Side-chain changes in a minibinder against a YbjN domain protein

The starting design was a 68-residue minibinder that laid an N-terminal loop and two helices against its target, a YbjN domain-containing protein from Rhodospirillales. Nothing was measured in a lab, so every structure and effect described here is a computed prediction.

Target sequence: MNSETTNERLPFNPIDAIEEWILDYNWDFEREGDFELLAVIEGHWGPLHLHFQWQGELQAMFFACHSEVVIPQLAKSRICELLISVNNQLWLGHFDLVPETGGPAYRHTVPLRGQDGFSQDQTEDLVATAVAEWDRLIPAIQLVSSGGDSELNAVDLALMDTAGEA

Starting binder: GSVDRLFDWSPEQRQTLANLLAKMIATMKEIMRLIAENEELGADNTAEIKRLLAEFAGYKAAYLKAAN

Structure prediction before any mutation:
């Protein structure tokens, strides 16, 4: 037995803790090997797709949450403005556009070097924030994507601070 | 819904938020229908759409406040 090839530390893998958390919520999921987990949950505005990936070389956990909305090419510029505005107000994570699909994704990377655990509260904060921010964003995306009417101020509506007419 | 378990809400909050969410979804559906009517039939629903957007914004503001 070669001690240099045995794992002298407990294998830290946040995907294990995330799987336990998802099982407690009884959500459909599929684990893709040791370091990747995919789940589908029923958001308030439609399905949301969760993706967790552990990158051992980086000691970082990548999280993404996708909706099923599709953004027409003509709406992309206005959607980018919307995403920038929403991102400026997020306490956790960000939205970007996935180049391959053109669809928006909520993303966050958790650096875990020097850590020996990943809590259920950390997992819950990521997923709850993604759900809440998708609840905020999906109706604005639907409005922009369906109308094409630049006179509808979807950015102000999505931000909700002082956008509406009283 | 199953995502509601993510949030530490009281039963009264859950009922209020569910009611407001239903109003938001219904209002957005009507807005989208009127936009399609303008585009497909040449209707002029601009005033109705603006009024419904104001209603939607009100429901969303109430939702965000109740979720706090």
């Amino acid at each position: 037995m070669n001690s240099e090839t045995t794992n002298e530390r407990l294998p830290f893998n946040p995907i294990d803790a995330i799987e336990e958390w998802i099982l407690d919520y009884n959500w459909d999921f599929e684990r893709e090997g040791d370091f990747e987990l995919l789940a589908v949950i029923e958001g308030h505005w439609g399905p949301l797709h969760l993706h967790f990936q552990w990158q051992g070389e980086l000691q970082a956990m990548f999280f993404a949450c996708h909706s099923e909305v599709v953004i027409p090419q003509l709406a992309k510029s206005r959607i980018c403005e919307l995403l920038i505005s929403v991102n400026n107000q997020l306490w956790l994570g960000h939205f970007d556009l996935v180049p391959e699909t053109g669809g928006p994704a909520y993303r966050h990377t958790v650096p875990l070097r020097g850590q020996d655990g990943f809590s259920q509260d950390q997992t819950e904060d990521l997923v709850a924030t993604a759900v809440a921010e998708w609840d905020r964003l999906i109706p604005a995306i639907q409005l922009v994507s369906s109308g094409g009417d630049s006179e509808l101020n979807a950015v102000d509506l999505a931000l909700m601070d002082t956008a509406g007419e009283a | 819904g199953s995502v509601d378990r993510l949030f530490d809400w009281s039963p009264e909050q859950r009922q209020t938020l569910a009611n407001l969410l239903a109003k938001m979804i219904a209002t957005m559906k009507e807005i989208m229908r009127l936009i399609a009517e303008n585009e497909e039939l040449g209707a002029d629903n601009t005033a109705e759409i603006k009024r419904l957007l104001a209603e939607f914004a009100g429901y969303k503001a109430a939702y965000l406040k109740a979720a706090n």

The binder's loop set Val3, Leu6 and Phe7 on a largely nonpolar patch around target Val131. Its first helix ran from target His44 and Trp45 toward Ser146, and its second lay over target Pro139, Leu143 and Met160. Each trial mutated the baseline, meaning the best binder so far, and was compared with it.

Trial 1 combined R5K, F7P and L64I. Binder Arg5 had hydrogen-bonded to the backbone of target Asp24 and Tyr25, while Phe7 covered target Ala128 and Val131, and Leu64 met target Met160. The set was predicted to weaken binding greatly, leaving no reliable placement. Proline may have distorted the loop, although its effect was not isolated.

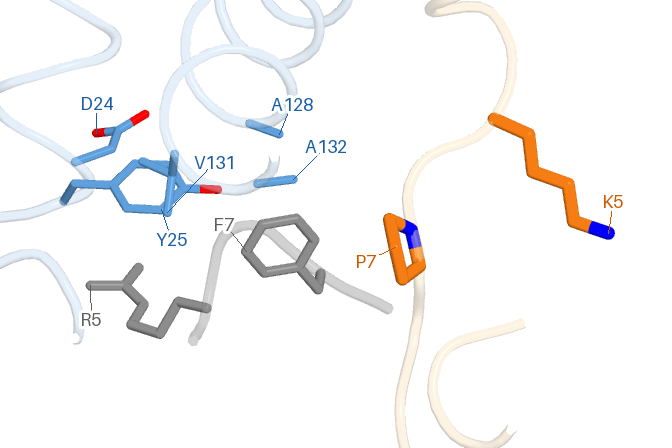
F7P and R5K overlaid on the earlier pose near target Tyr25 and Val131, with old side chains gray, new ones orange and target residues blue. Dashes in these pictures mark polar contacts in a single prediction; the text counts only contacts that most of the models share.

Trial 2 made R5F, L6F and Y63Q. Binder Arg5 had rested on target Tyr25, Leu6 had nestled among target Trp21, Tyr25, Trp27, Val127, Ala128 and Val131, and Tyr63 had grazed target His44 and Asp135. The result was computed to be highly unfavorable. No dependable pose emerged, perhaps because phenylalanine overfilled the leucine's pocket.

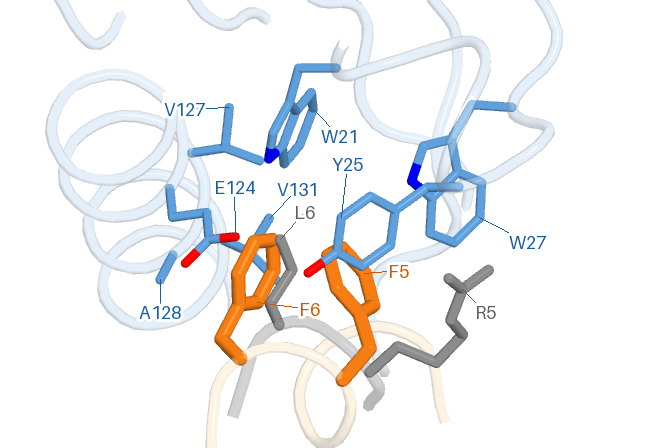
L6F and R5F with target Trp21, Tyr25, Trp27 and Val131.

Trial 3 introduced R5M, E39Q and K60I. Besides Arg5 at target Tyr25, this changed Glu39, which skimmed target Gly147, and Lys60, which hydrogen-bonded to the backbone of target Arg136. Predicted binding weakened sharply. The complex was too uncertain for contacts to explain why.

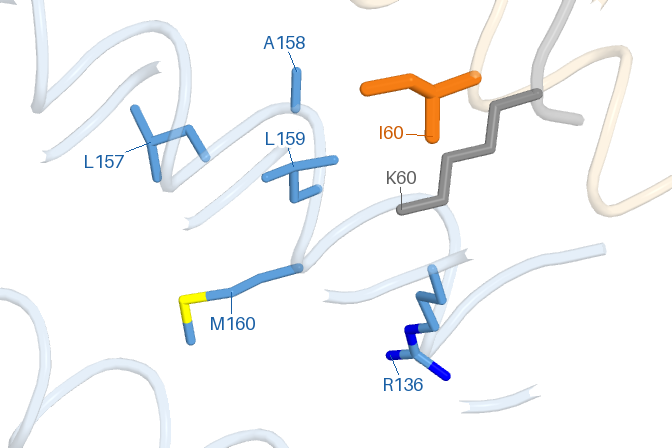
K60I beside target Arg136, Leu159 and Met160.

Trial 4 tested F7I alone, replacing the ring that lay on target Ala128 and Val131. It was computed to be strongly unfavorable, and the binder had no clear position. Since isoleucine is also hydrophobic, the site probably depended on phenylalanine's flat shape or reach.

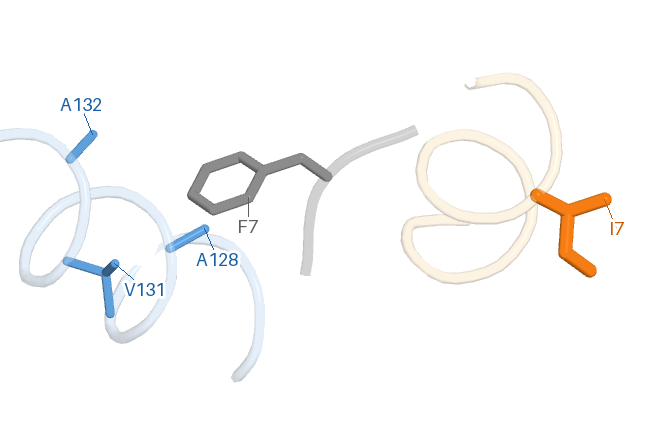
F7I overlaid on the earlier pose at target Ala128, Val131 and Ala132.

Trial 5 made the single mutation L21R, where leucine had leaned on target His44. Binding was predicted to be much weaker, with no trustworthy pose. In this background, a flexible charged side chain may have been a poor substitute for a compact nonpolar contact.

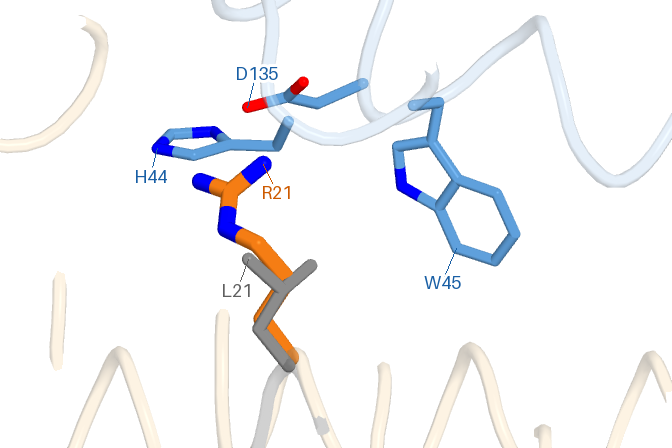
L21R overlaid on the earlier pose near target His44, Trp45 and Asp135.

Trial 6 joined R5I, F7L and I35L, at positions that had touched target Tyr25, Val131 and Ser146, respectively. This was computed to be very unfavorable and gave no settled complex. Loss of the Phe7 ring was a plausible cause, given trial 4.

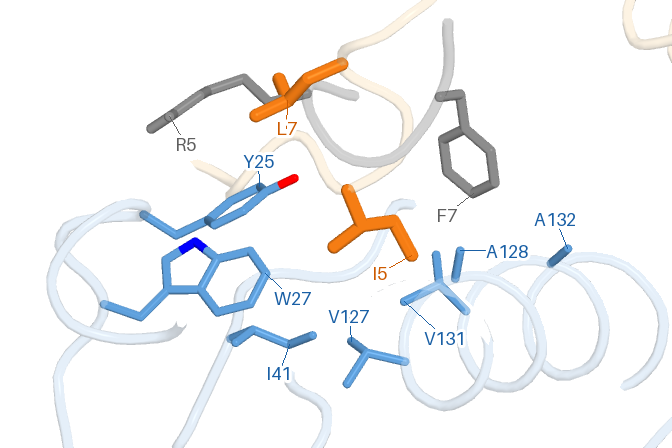
R5I and F7L overlaid on the earlier pose near target Tyr25, Ala128 and Val131.

Trial 7 applied L21R, I25R and I35Q to the first helix, where the old residues had contacted target His44, Trp45 and Ser146, respectively. The combination was predicted to strengthen binding, and all three mutations entered the baseline. Binder Arg21 lay against target His44 and Trp45, Arg25 touched that same tryptophan while hydrogen-bonding to the His44 backbone, and Gln35 hydrogen-bonded to target Ser146. Long polar side chains probably suited this surface by keeping carbon contacts while adding hydrogen bonds. L21R had been very unfavorable alone, so its effect apparently depended on the accompanying changes.

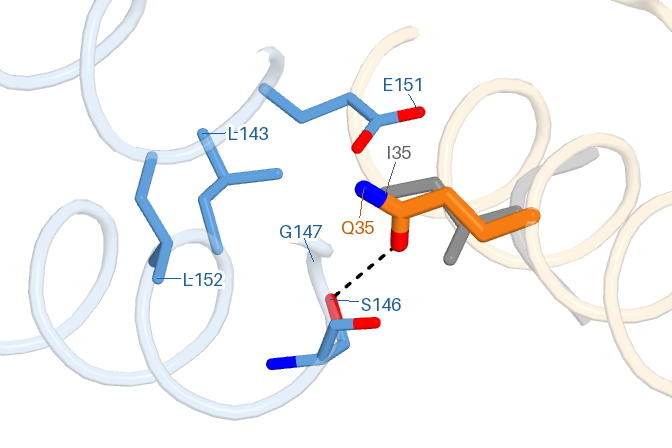
I35Q with target Leu143, Ser146 and Gly147.

Trial 8 put R5M, L6Y and F7Y into the new baseline. The old loop residues had spanned target Tyr25, Trp27, Ala128 and Val131. A large weakening of binding was predicted, and the binder could not be placed reliably. Tyrosine's bulk and hydroxyl may have fitted this nonpolar patch poorly.

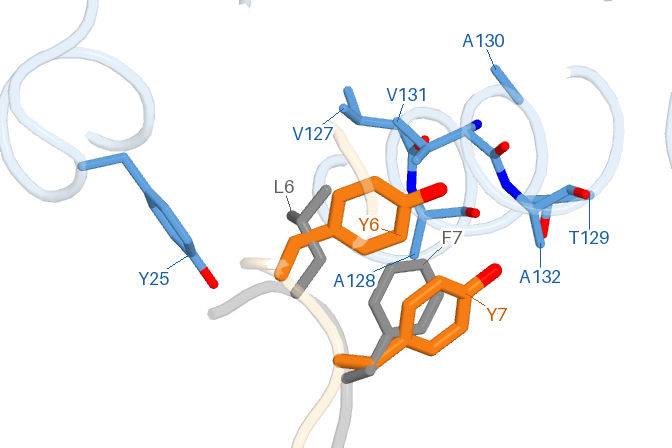
L6Y and F7Y overlaid on the earlier pose near target Tyr25, Ala128 and Val131.

Trial 9 comprised V3H, M28K and F56I. Binder Val3 had sat against target Ile41, Gly43, His44 and Val131, while Met28 and Phe56 both reached target Pro139 and Leu143. The changes were computed to be severely unfavorable, with no credible pose. Burying a lysine or reshaping either of the other nonpolar contacts could have been responsible.

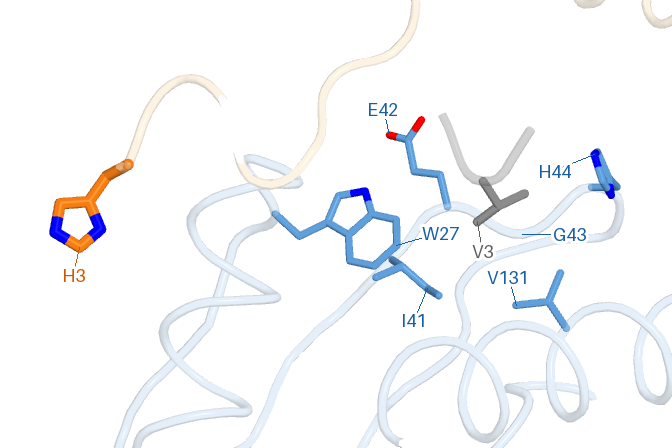
V3H overlaid on the earlier pose beside target Ile41, His44 and Val131.

Trial 10 brought together R5D, L17K and A57V. Binder Arg5 had bonded to the backbone of target Asp24 and Tyr25, Leu17 had no lasting partner, and Ala57 met target Ala158. Predicted binding was essentially unchanged, so the baseline stayed. Asp5 lost those bonds but still touched target Tyr25, and Val57 grazed target Leu157. New hydrogen bonds from binder Gly1 to target Tyr25 and from binder Tyr63 to target Asp135 may have compensated. Arginine thus appeared dispensable at position 5.

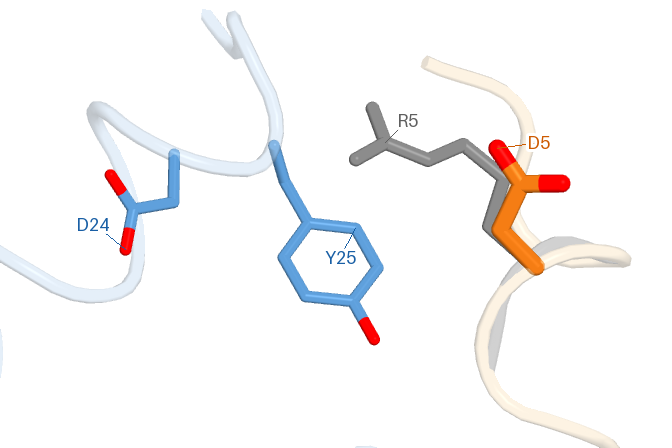
R5D next to target Asp24 and Tyr25.

Trial 11 used R5K, F7N and F56I. The old residues had contacted target Tyr25, the Ala128 to Ala132 patch, and Pro139 with Leu143, respectively. Binding was predicted to weaken drastically, and the arrangement became uncertain. A small polar residue at position 7 likely contributed, though losing Phe56 may also have mattered.

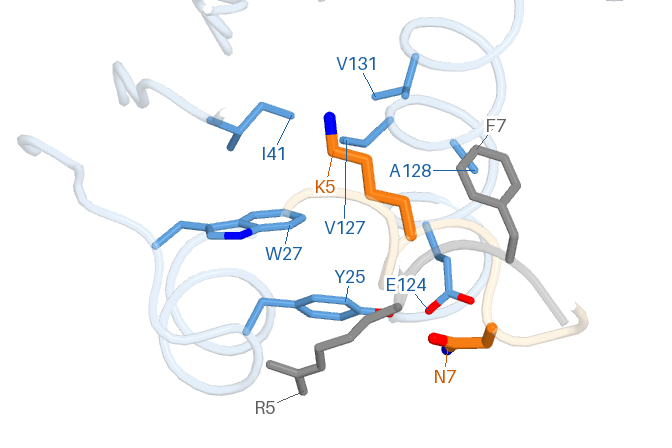
F7N and R5K overlaid on the earlier pose near target Tyr25, Ala128 and Val131.

Trial 12 made R5L, R21S and R25Y. Binder Arg5 had adjoined target Tyr25, and the two helical arginines had covered target His44 and Trp45. The computed effect was strongly unfavorable, without a well-defined complex. Removal of the arginine pair seemed the likelier cause, since position 5 had tolerated change.

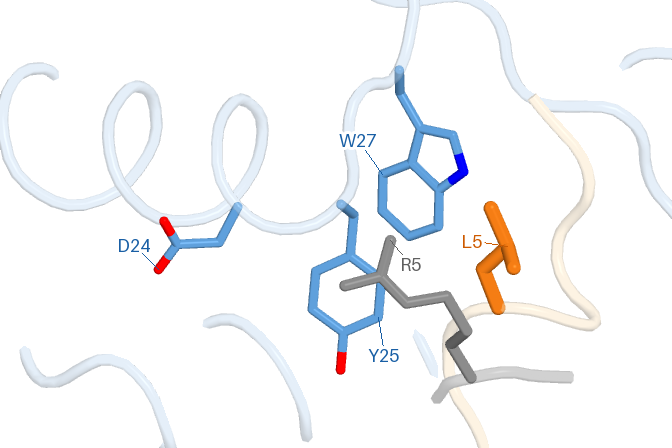
R5L with target Asp24, Tyr25 and Trp27.

Trial 13 combined R21E, M24S and Q35D. Binder Arg21 and Met24 had shared target Trp45, with Met24 also reaching target Pro139, and Gln35 had bonded to target Ser146. Much weaker binding was predicted, and no firm pose remained. Charge reversal, lost nonpolar surface and shorter reach were all possible explanations.

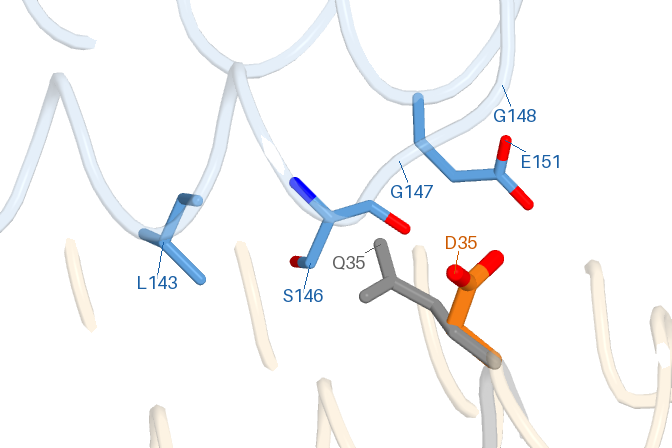
Q35D overlaid on the earlier pose near target Ser146 and Glu151.

Trial 14 tested K60L alone. In this baseline the lysine only brushed target Arg136 and Leu159. The mutation was computed to be favorable and was carried forward. Leu60 settled against target Pro139 and Ala140, which probably suited a nonpolar side chain better than a charged one. The binder also shifted: its Lys50 formed a salt bridge with target Glu151, and its Met28 left target Trp45 and Pro139 while gaining Ser146. Some of the benefit may therefore have arisen away from the mutation.

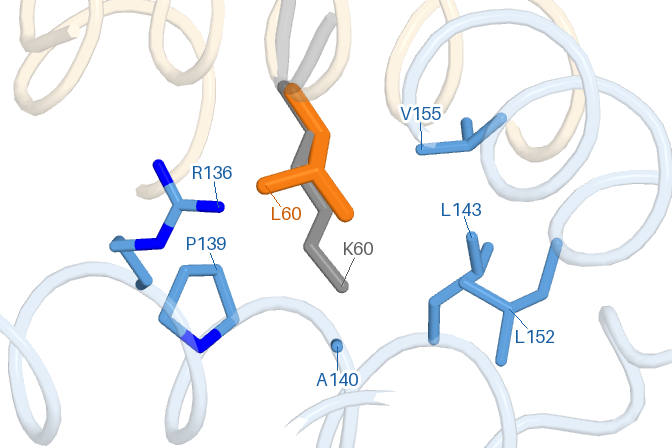
K60L near target Pro139 and Ala140, with the old binder overlaid on the new pose.

Trial 15 made L60F, enlarging the residue on target Pro139 and Ala140. It was computed to be about neutral, and leucine was retained. Phe60 additionally reached target Arg136 and Val155, but binder Leu53 lost contact with target Leu143, which may have offset the gain.

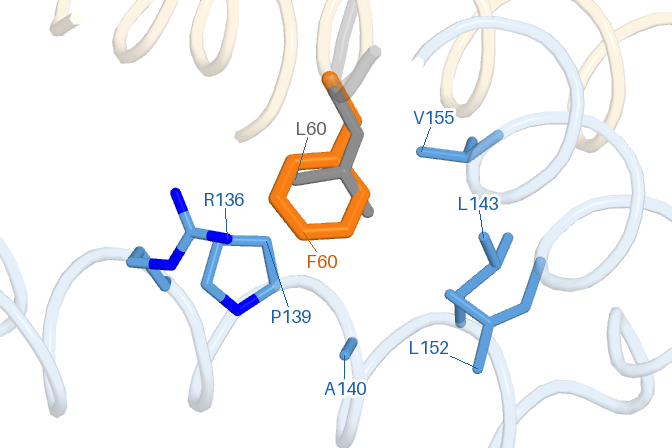
L60F among target Arg136, Pro139, Ala140 and Val155.

Trial 16 introduced G1K, R5D and L53H. Binder Gly1 had skimmed target Trp27, Arg5 had bonded to target Tyr25, and Leu53 had touched target Leu143, Ser146, Gly148 and Glu151. Predicted binding held roughly level, and the baseline was kept. Lys1 formed a salt bridge with target Asp24, and His53 hydrogen-bonded to target Ser146. Losing the binder's Arg5 hydrogen bond and Lys50 salt bridge may have cancelled these additions.

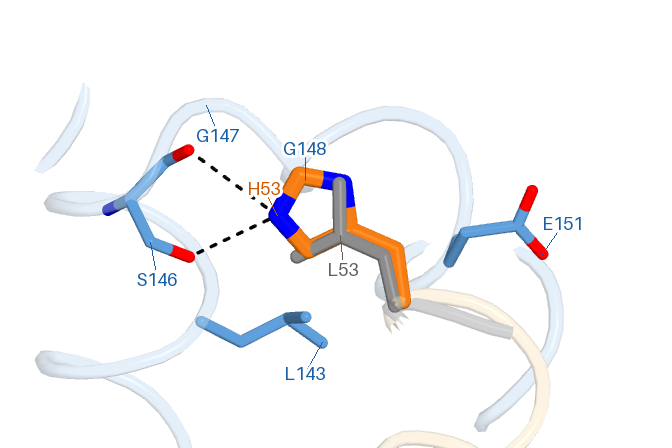
L53H beside target Leu143, Ser146 and Gly148.

Trial 17 applied R5P, L53I and A61L, where the old residues had met target Tyr25, the Leu143 to Glu151 stretch, and Val155. No appreciable change in binding was predicted, and none was adopted. Pro5 still touched target Tyr25, Ile53 met target Gly147 and Glu151, and Leu61 covered target Ala154 and Val155. The binder's loop gained backbone hydrogen bonds while its Lys50 salt bridge disappeared, suggesting another even exchange.

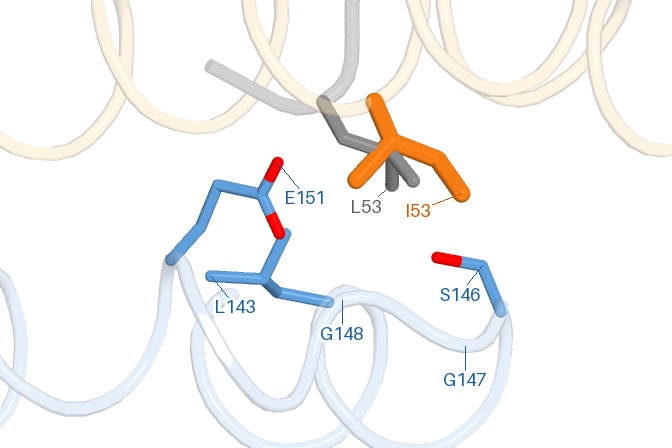
L53I with target Leu143, Gly147 and Glu151.

Trial 18 tested L64F, at a leucine lying against target Arg136 and Leu159. The computed effect was roughly neutral, so leucine stayed. Phe64 kept target Arg136 and traded Leu159 for Val155, apparently swapping one nonpolar contact for a comparable one.

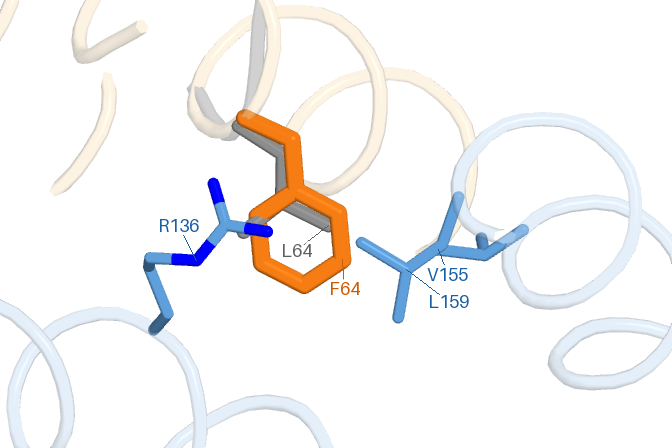
L64F near target Arg136, Val155 and Leu159.

The best design overall came from trial 14 and carried L21R, I25R, I35Q and K60L. It had a confidently modelled interface and was predicted to bind far more strongly than the start.

Final binder: GSVDRLFDWSPEQRQTLANLRAKMRATMKEIMRLQAENEELGADNTAEIKRLLAEFAGYLAAYLKAAN

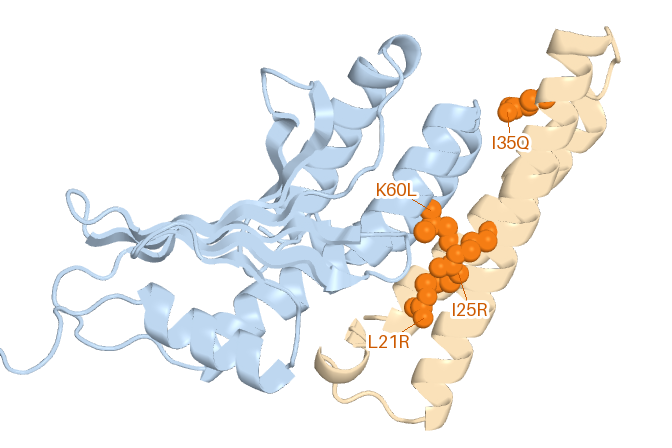
The whole final complex, with the target pale blue, the binder pale orange and side chains that differ from the start as orange spheres.

The predictions favored a binder loop with Val3, Leu6 and Phe7 on the nonpolar patch around target Val131. The evidence was clearest for Phe7, since the other two changed only in combinations. On the first helix, they favored long hydrogen-bonding side chains as a set, with Arg21 and Arg25 at target His44 and Trp45 and Gln35 at target Ser146, alongside the binder's Met24 and Met28. On the second helix, they favored Phe56 and either leucine or phenylalanine at position 60, facing target Pro139.

Binder positions 5, 53, 61 and 64 tolerated some substitutions, but extra contacts there brought no predicted gain. The changes to avoid were replacing Phe7 and introducing Arg21 alone. With less certainty, the predictions also argued against aromatic rings at position 6, a charge at position 28, and shorter or acidic side chains along the first helix's contact face.